Designing a nanobody against a YraN family protein

The target was a YraN family protein from Luteibacter, or possibly one domain of it: MHENIRSTLARRVIGDRYEDAARLYLEDHGLRFVRANFLCRFGEVDLVMLEREVLVFIEVRYRRSGSYGGALASVTKAKQQRLISTAHVWFAAHPWDAGRPCRFDVMAFEGDTVEWVRGAFDA

The starting nanobody, numbered sequentially rather than by an antibody scheme, was: QVQLQESGGGLVQAGGSLRLSCAASGSISSDHSMTWYRQAPGKQREWVATMFEFGLTLYASSVEGRFTLSRDNAKNTVYLQMNSLKPEDTAVYYCNLKQDGDGYWGQGTQVTVSS

Structure prediction before any mutation:
């Protein structure tokens, strides 16, 4: 069965709202916004932000209240590798950032719970 | 077209409470967010709290535990209950509704907290 265009657009709208929520939360915690939805052929990074000199690549995860499983959905090893590859493309495209330290964070939303995992995985 | 009306501001002593209302009218989608911002004289606008249609609420760390969002869907109104008010909470409070990439602003309501 083919997924209809309306279902795909609805998921994008919901995802954009959680990315907005993550941005608001992280800005309140002192990070500066750089870019949303950085795309390349290897994948997408939901948010790119700065904490002082550190370039932070953020994956945003969400489930509605009452979802199954734990509070923080794990980012799969395959997704981790795609995020790392996408970060390499970022540095190639932004030479001014090439010497910056970087890290990968996960923001997880489940019901009314917000969790921020700094350095969730290594490059 | 969406119109927003804030109300409930005023003068209150430190430690007191106020409840702000943001009433929305017009063409409101089922997937919208309603956000409170505040701005004190000479300062940048500061995020306070956001309520999403699907129930997620977020609070700035400066207000978490003291401020609470709620909603009356029949009135298309979001409330900000502000408890344990401090002089630092003195500002004009603005309501913002965001839907389908568009943002709508109210005119603001003044909150003044005296020590």
């Amino acid at each position: 069965m083919h997924e209809n265009i309306r279902s795909t657009l609805a998921r994008r709208v919901i995802g954009d709202r959680y990315e907005d929520a993550a941005r608001l939360y992280l800005e309140d915690h002192g990070l500066r916004f750089v870019r949303a939805n950085f795309l390349c052929r290897f994948g997408e990074v939901d948010l790119v932000m700065l904490e002082r000199e550190v370039l932070v690549f953020i994956e945003v995860r969400y489930r509605r209240s009452g979802s199954y499983g734990g509070a923080l959905a794990s980012v799969t090893k395959a997704k981790q590798q795609r995020l790392i590859s996408t970060a390499h493309v970022w540095f190639a495209a932004h030479p001014w950032d090439a010497g910056r330290p970087c890290r990968f964070d996960v923001m997880a939303f489940e019901g009314d719970t917000v969790e921020w995992v700094r350095g969730a995985f290594d490059a | 077209q969406v119109q927003l009306q804030e109300s409930g501001g005023g003068l209150v002593q430190a430690g007191g409470s106020l409840r702000l209302s943001c009433a929305a009218s017009g063409s409101i989608s089922s997937d919208h967010s309603m956000t409170w911002y505040r701005q004190a004289p000479g300062k940048q606008r500061e995020w306070v709290a956001t309520m999403f249609e699907f129930g997620l609420t977020l609070y700035a760390s400066s207000v978490e535990g003291r401020f609470t969002l709620s909603r009356d869907n029949a009135k298309n109104t979001v409330y900000l209950q502000m408890n344990s008010l401090k002089p630092e909470d003195t500002a004009v409070y603005y309501c913002n509704l965001k839907q389908d990439g568009d943002g709508y602003w109210g005119q603001g309501t003044q909150v003044t907290v005296s020590s």

All structures and effects on binding here are a computational model's estimates, not measurements.

Benchmarked against the starting design, the first baseline, the p.Phe52Ser mutant ranked far lower for predicted binding. The binder's Phe52, in CDR2, had rested against Arg17 and Ala21 on a helix of the target. With serine there, the model could not place the binder reliably. A small polar side chain probably could not cover the surface around alanine's methyl group as the hydrophobic ring had.

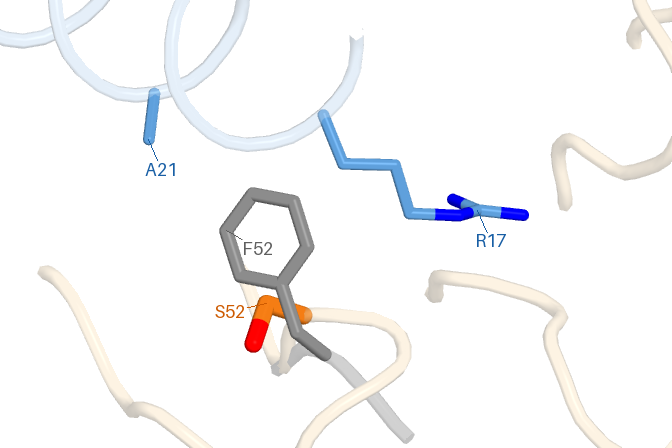
The p.Phe52Ser mutant is laid onto the earlier pose near target Arg17 and Ala21, with the old side chain gray, the new one orange and target residues blue. Dashes in these pictures mark polar contacts in a single prediction; the discussion ignores those that don't recur across predictions.

Next came p.His32Asp/p.Phe52Glu, which was predicted to bind far more weakly than the baseline. The binder's His32, in CDR1, had only grazed target Arg17, and no dependable pose remained. Acids might seem natural partners for an arginine, but glutamate at 52 would also bring charge against the nonpolar target Ala21. That was a plausible cost, although the two edits were not separated.

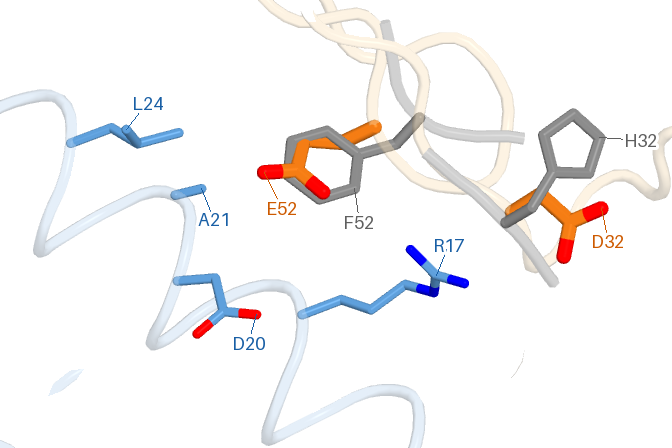
The p.His32Asp/p.Phe52Glu mutant is laid onto the earlier pose near target Arg17, Asp20, Ala21 and Leu24.

In this model, p.Ser33Pro/p.Phe54Tyr appeared to leave the binder worse at binding. Its Ser33, in CDR1, had brushed target Arg17, while its Phe54, in CDR2, had lain against target Arg17 and Tyr18. The mutant's placement was uncertain. Proline restricts the backbone, and tyrosine adds a hydroxyl that needs water or a partner, so either could have been responsible.

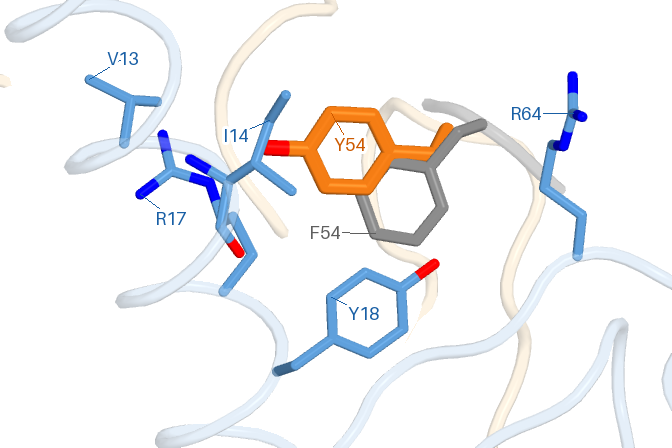
Position 54 is shown for p.Phe54Tyr, with target Ile14, Arg17, Tyr18 and Arg64.

Judged against the baseline, p.Phe52Ser/p.Leu56Phe conferred greatly diminished predicted binding. The binder's Leu56, in CDR2, had contacted target Tyr18, Phe109 and Asp112, and again no reliable complex emerged. Serine at 52 had already done comparable damage alone, so this showed only that a larger hydrophobic residue at 56 did not rescue it.

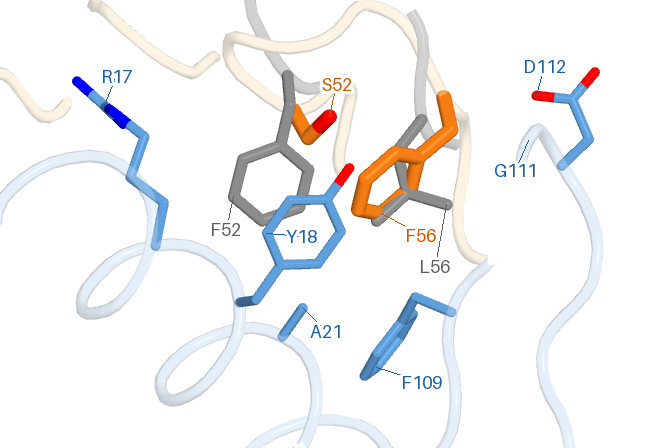
The p.Phe52Ser/p.Leu56Phe mutant is laid onto the earlier pose near target Arg17, Tyr18, Ala21, Phe109 and Asp112.

The binder bearing p.Phe52Asp underperformed the baseline by a wide margin in the prediction. The ring's contacts with target Arg17 and Ala21 gave way to an unresolved pose. This time the acid was tested alone, and the result suggested that any attraction to the arginine could not repay the loss of nonpolar packing.

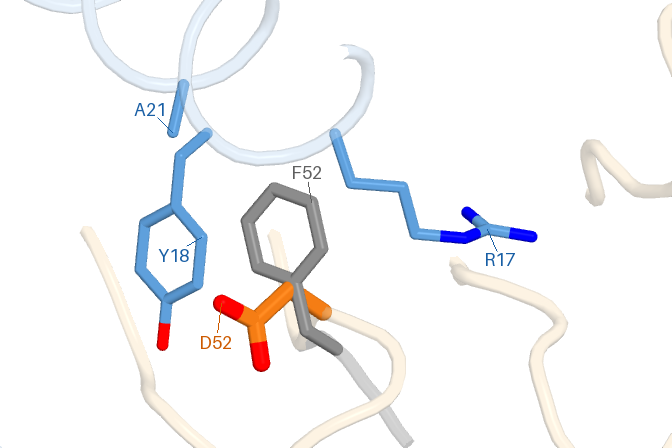
The p.Phe52Asp mutant is laid onto the earlier pose near target Arg17, Tyr18 and Ala21.

For p.Ser33Trp, the computed result was a regression from the baseline. The binder's serine had made only glancing contact with target Arg17, and with tryptophan the model settled on no trustworthy arrangement. The bulky ring may have crowded the interface or disturbed CDR1. A residue that hardly touches the target does not necessarily have room to grow.

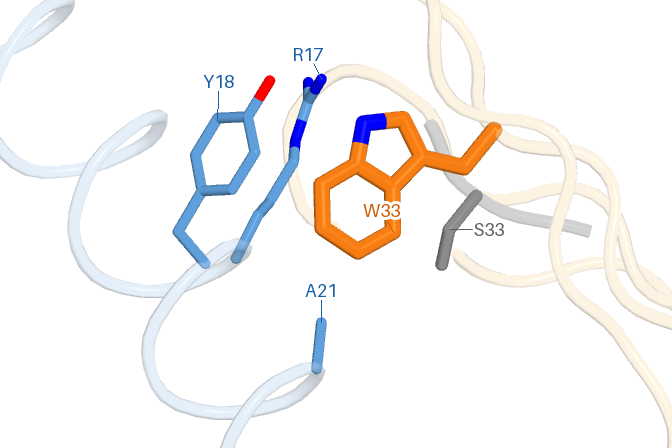
Position 33 is shown for p.Ser33Trp, with target Arg17, Tyr18 and Ala21.

Set against the baseline, the p.His32Tyr mutant ranked far higher for predicted binding and became the new baseline. The binder's histidine had skimmed target Arg17, whereas the tyrosine made no lasting contact with the target. The salt bridge from Lys98, in the binder's CDR3, to target Asp20 also disappeared. The contacts did not explain the gain, though tyrosine may have helped shape CDR1.

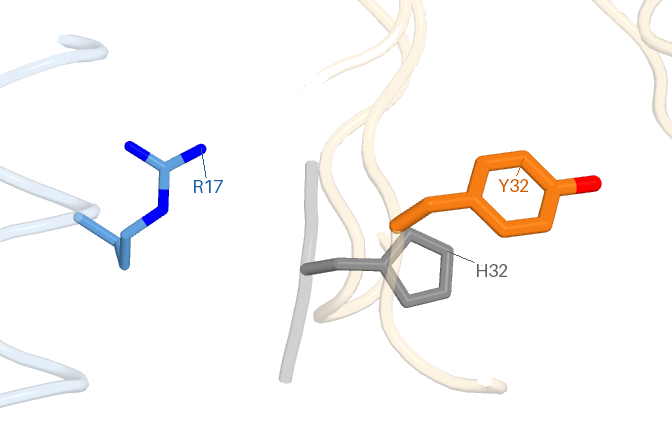
Position 32 is shown for p.His32Tyr, with target Arg17.

The p.Leu56Ala/p.Tyr59Arg mutant, in turn, was predicted to bind more tightly than the baseline, and both edits were carried forward. In the binder's CDR2, Leu56 had leaned on target Tyr18 and Phe109, while the smaller alanine sat against Asp112 in a target loop. The binder's Tyr59 had lacked a consistent contact, and arginine just reached target Tyr25 and His29.

The pose also shifted. The binder's Phe52 and Phe54 stopped packing on target Arg17, and its Glu53 lost a salt bridge to that residue. In exchange, the binder gained a backbone hydrogen bond from Asp31 to target Arg17, and packing of framework Trp47 on target Tyr25 and of Thr50 on target Ala21. Trimming position 56 may have let the binder settle differently, but neither edit was tested alone.

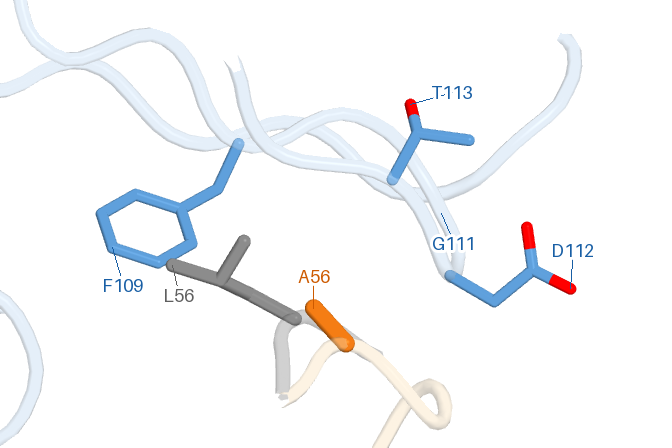
For p.Leu56Ala, the old binder is laid onto the new pose near target Phe109, Gly111, Asp112 and Thr113.

As modelled, p.Thr50Ile/p.Lys98Ile left the binder much worse at binding. In its CDR2, Ile50 scarcely reached target Ala21, against which threonine had fitted. Its Ile98 lay against target Arg17, as lysine had. A hydrogen bond to that arginine was gained by the binder's Ser33 and lost by its Asp31. These modest changes did not readily explain so large a drop, but added hydrophobicity had not brought closer packing at 50.

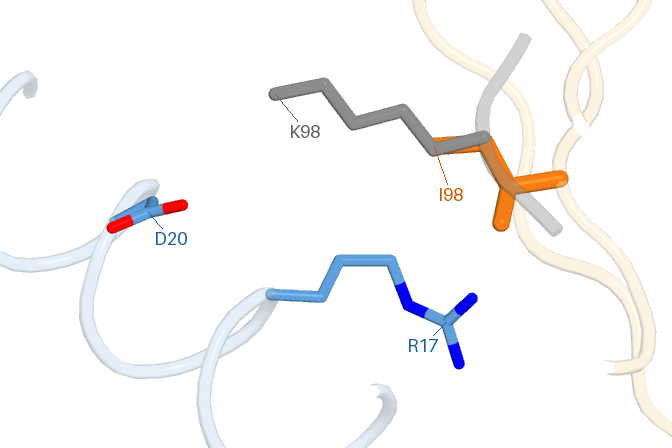
Position 98 is shown for p.Lys98Ile, with target Arg17 and Asp20.

Relative to the baseline, p.Asp31Glu/p.Glu53Leu sharply diminished predicted binding. The binder's Asp31, in CDR1, had made a backbone hydrogen bond with target Arg17, and its Glu53, in CDR2, had both hydrogen-bonded to and lain against target Tyr18. The mutant could not be positioned with confidence. Leucine's side chain cannot form hydrogen bonds, which may have mattered, though the edit at 31 could also have contributed.

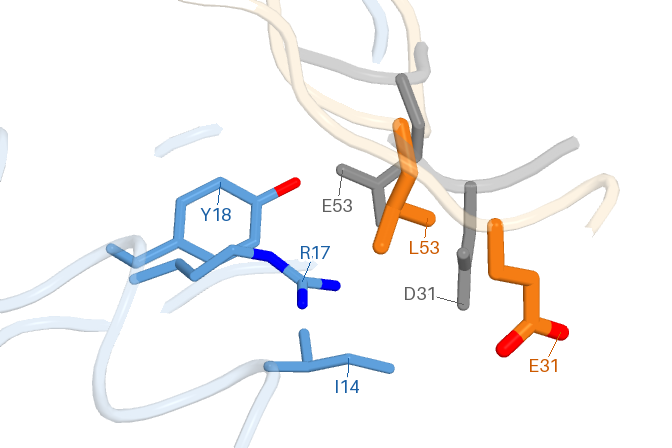
Positions 31 and 53 are shown for p.Asp31Glu/p.Glu53Leu, with target Ile14, Arg17 and Tyr18.

The binder carrying p.Asp31Lys/p.Leu58Phe fell far short of the baseline in predicted binding. Its Leu58, in CDR2, had nestled among target Ala21, Tyr25, Met107, Phe109 and Val114, a hydrophobic patch where helix meets strand. No convincing pose survived. A rigid ring may have fitted that patch poorly, and lysine at 31 would have put a positive charge near target Arg17.

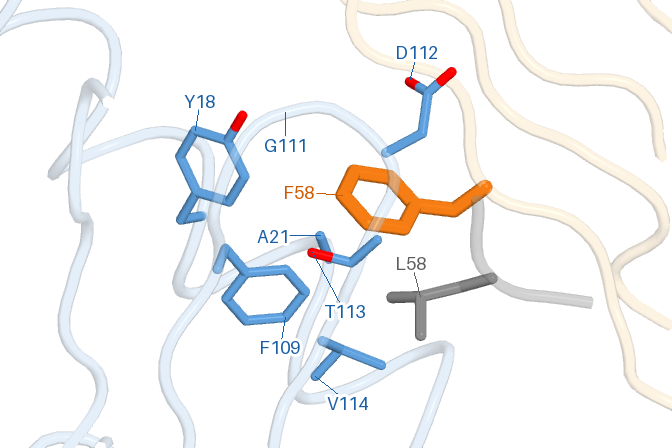
Position 58 is shown for p.Leu58Phe, with target residues including Tyr18, Ala21, Phe109 and Val114.

For p.Asp31Glu/p.Gly55Asp, the prediction was a step down from the baseline. The binder's Glu31 formed a salt bridge with target Arg64, replacing the backbone bond to Arg17. Its Asp55, in CDR2, grazed target Asp112 as glycine had. The binder's Tyr32 gained a backbone hydrogen bond to target Arg17, and its Glu53 left target Tyr18 for a salt bridge with Arg17. New salt bridges were thus not enough, perhaps because position 55 lost glycine's flexibility and placed one acid beside another.

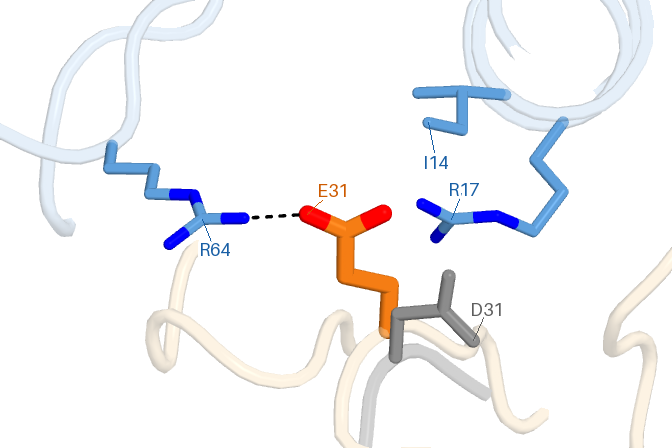
Position 31 is shown for p.Asp31Glu, with target Ile14, Arg17 and Arg64.

Benchmarked against the baseline, the p.Thr50Leu/p.Gly55Arg mutant ranked far lower for predicted binding. The binder's Thr50 had sat against target Ala21 and its Gly55 at the edge of target Asp112, but the mutant had no well-defined pose. Since neither charge at 55 had accompanied a gain, the loop may have needed glycine's backbone freedom. Leucine at 50 may equally have been too bulky.

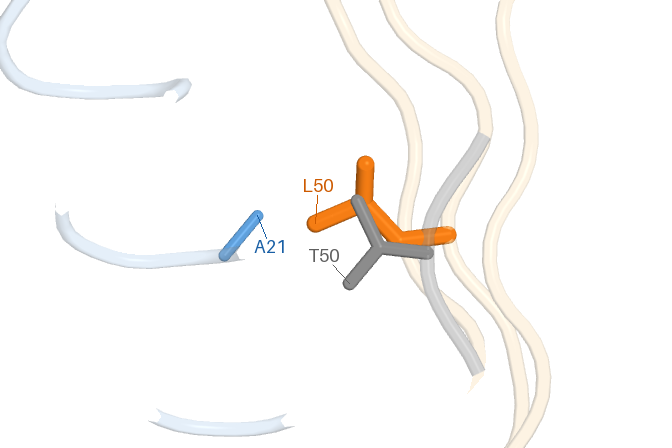
Position 50 is shown for p.Thr50Leu, with target Ala21.

Then p.Thr50Arg/p.Phe52Ile was predicted to bind far more weakly than the baseline. By now the binder's Phe52 lay against target Tyr18, Ala21 and Phe109, with its Thr50 also on Ala21. The model found no secure placement for the mutant. A long, charged arginine seemed ill suited to that nonpolar spot, so the result could not show whether isoleucine alone would be tolerated at 52.

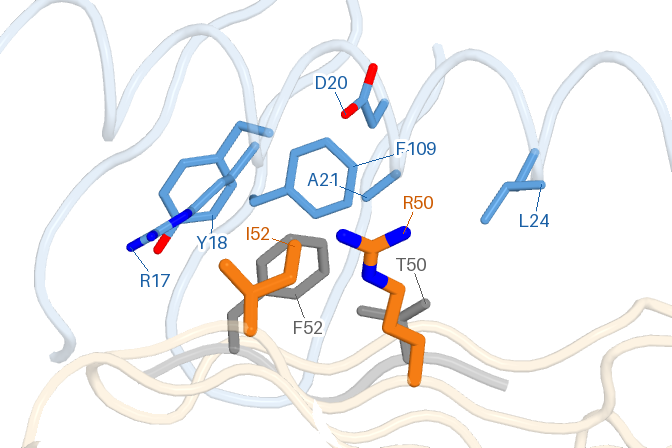
Positions 50 and 52 are shown for p.Thr50Arg/p.Phe52Ile, with target residues including Tyr18, Ala21, Leu24 and Phe109.

In the model, p.Thr50Arg/p.Phe54Met appeared to make the binder much worse at binding. Its Phe54 had rested on the target's loop residues Arg64 and Gly111, and the pose was again uncertain. Methionine lacks the flat face that a ring can offer an arginine. Still, this mutant shared p.Thr50Arg with the previous one, which made crowding near target Ala21 the simpler inference.

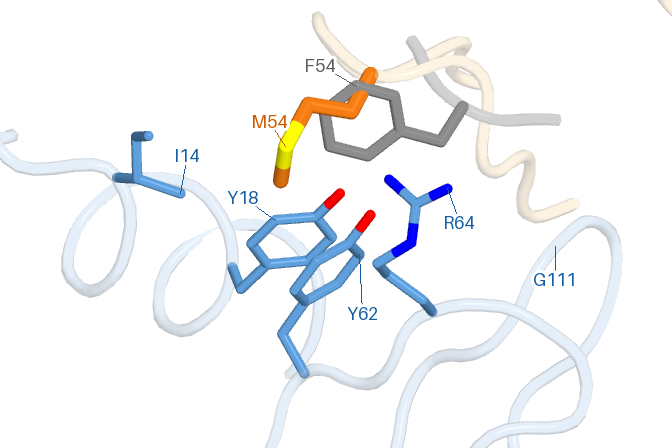
Position 54 is shown for p.Phe54Met, with target Ile14, Tyr18, Tyr62, Arg64 and Gly111.

Judged against the baseline, p.Asp31Glu/p.Phe52His conferred much poorer predicted binding. Without a reliable pose, neither the binder's backbone bond from 31 to target Arg17 nor its packing from 52 on target Tyr18, Ala21 and Phe109 could be traced. Glutamate at 31 had allowed a defined pose once before, so suspicion fell on histidine, which keeps a ring but is much more polar than phenylalanine.

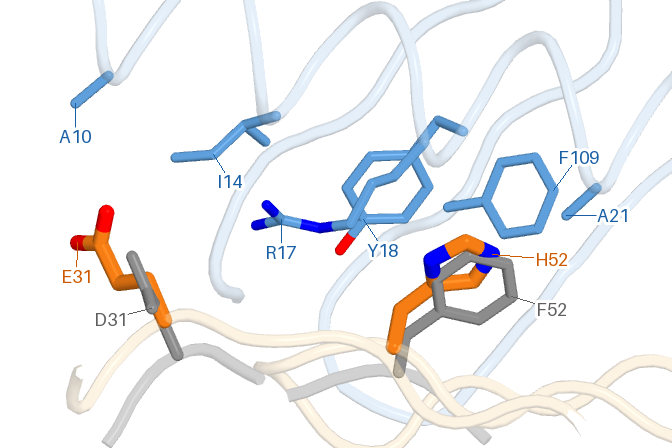
Positions 31 and 52 are shown for p.Asp31Glu/p.Phe52His, with target residues including Ile14, Arg17, Tyr18, Ala21 and Phe109.

The binder with p.Glu53Tyr/p.Lys98Arg greatly underperformed the baseline in the calculation. Its Glu53 had engaged target Tyr18 and its Lys98 target Arg17, but the mutant adopted a different pose in which neither new residue held on to the target. Removing the acid at 53 may have unsettled the binder beside this arginine-bearing helix, although even the conservative edit at 98 could not be excluded.

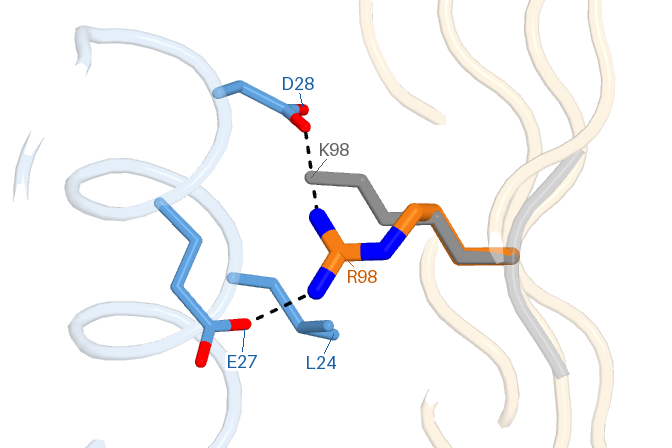
For p.Lys98Arg, the old binder is laid onto the new pose near target Leu24, Glu27 and Asp28.

For p.Asp31Tyr/p.Ala56His, the computed outcome was a large regression from the baseline. The binder's Tyr31 traded the backbone bond with target Arg17 for packing on target Ile14 and Arg64 and a hydrogen bond to the latter. Where alanine had touched target Asp112, the binder's His56 lay against target Tyr18, Phe109 and Glu110 and hydrogen-bonded to Tyr18 and the backbone of Arg63.

The binder's Glu53 and Phe54 also reached target Ile14, and Glu53 exchanged its hydrogen bond to target Tyr18 for a salt bridge with Arg17. However, the binder's Trp47 came away from target Asp28, and its Thr50 from target Ala21. The larger side chains may have levered the binder off that part of the helix, making their new contacts a poor trade.

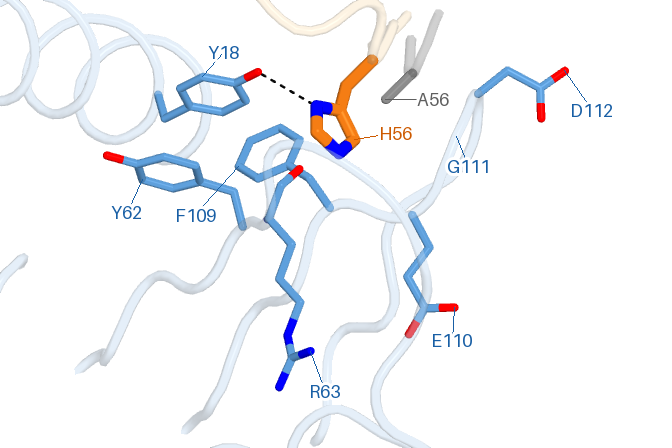
Position 56 is shown for p.Ala56His, with target residues including Tyr18, Arg63, Phe109, Glu110 and Asp112.

Compared with the baseline, the p.Phe52Leu/p.Asp102Gly mutant ranked higher for predicted binding, and both edits were kept. The binder's Leu52 retained the ring's contacts with target Tyr18, Ala21 and Phe109, suggesting that this site needed a fitting hydrophobic group rather than aromaticity. Position 102, in CDR3, had no persistent target contact before or after.

The binder's Asp31 swapped its backbone bond with target Arg17 for a salt bridge with Arg64. Its Glu53 lost the hydrogen bond to target Tyr18 but packed against Arg17 and formed a salt bridge with it, while its Thr50 left target Ala21. Similar rearrangements had appeared in lower-ranked mutants, so they did not explain the gain by themselves, and the credit could not be divided between the edits.

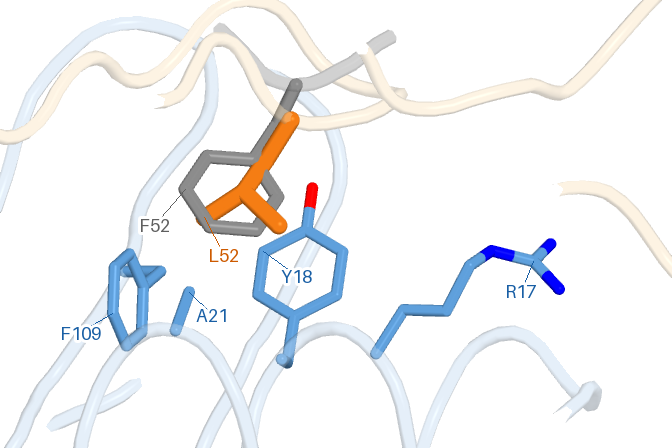
Position 52 is shown for p.Phe52Leu, with target Arg17, Tyr18, Ala21 and Phe109.

That mutant was the best overall, with a confidently modelled interface and far better predicted binding than the start. It carried p.His32Tyr/p.Phe52Leu/p.Leu56Ala/p.Tyr59Arg/p.Asp102Gly, and its sequence was: QVQLQESGGGLVQAGGSLRLSCAASGSISSDYSMTWYRQAPGKQREWVATMLEFGATLRASSVEGRFTLSRDNAKNTVYLQMNSLKPEDTAVYYCNLKQDGGGYWGQGTQVTVSS

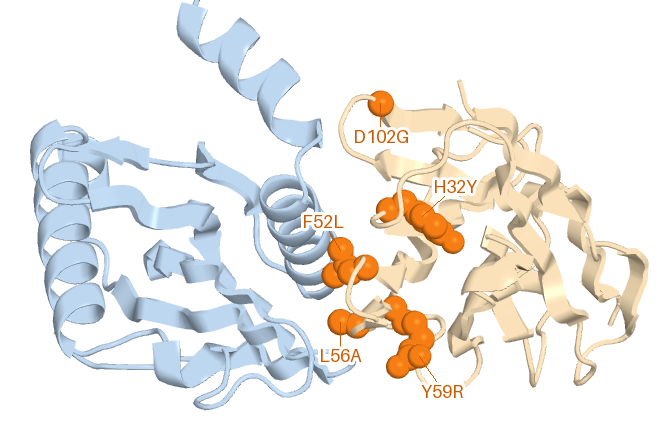
The whole final complex is shown with the target pale blue, the binder pale orange and the side chains that differ from the start as orange spheres.

The predictions favored a binder that covered the target's helix and neighboring strand with hydrophobic side chains of suitable size. Binder Leu52 served at target Tyr18, Ala21 and Phe109, and Leu58 at target Ala21, Tyr25, Phe109 and Val114. Binder Phe54 spanned target Ile14, Tyr18 and Tyr62 to Arg64. In the framework, Trp47 covered target Leu24, Tyr25 and Asp28, while Ser61 hydrogen-bonded to Asp28, though neither binder residue was varied.

Around this core, the favored design met the target's arginines with acids: binder Asp31 with Arg64, and binder Glu53 and Asp100 with Arg17, against which binder Lys98 also packed. It had small residues at 55 and 56, where the backbone of Ala56 hydrogen-bonded to that of target Gly111, and tyrosine at 32, a large predicted gain without a lasting contact.

The predictions argued most clearly against polar or charged residues at binder position 52 and tryptophan at 33. More tentatively, because those edits came in pairs, they disfavored enlarging 50, 55 or 58, putting a ring at 56, and removing the acids at 31 and 53.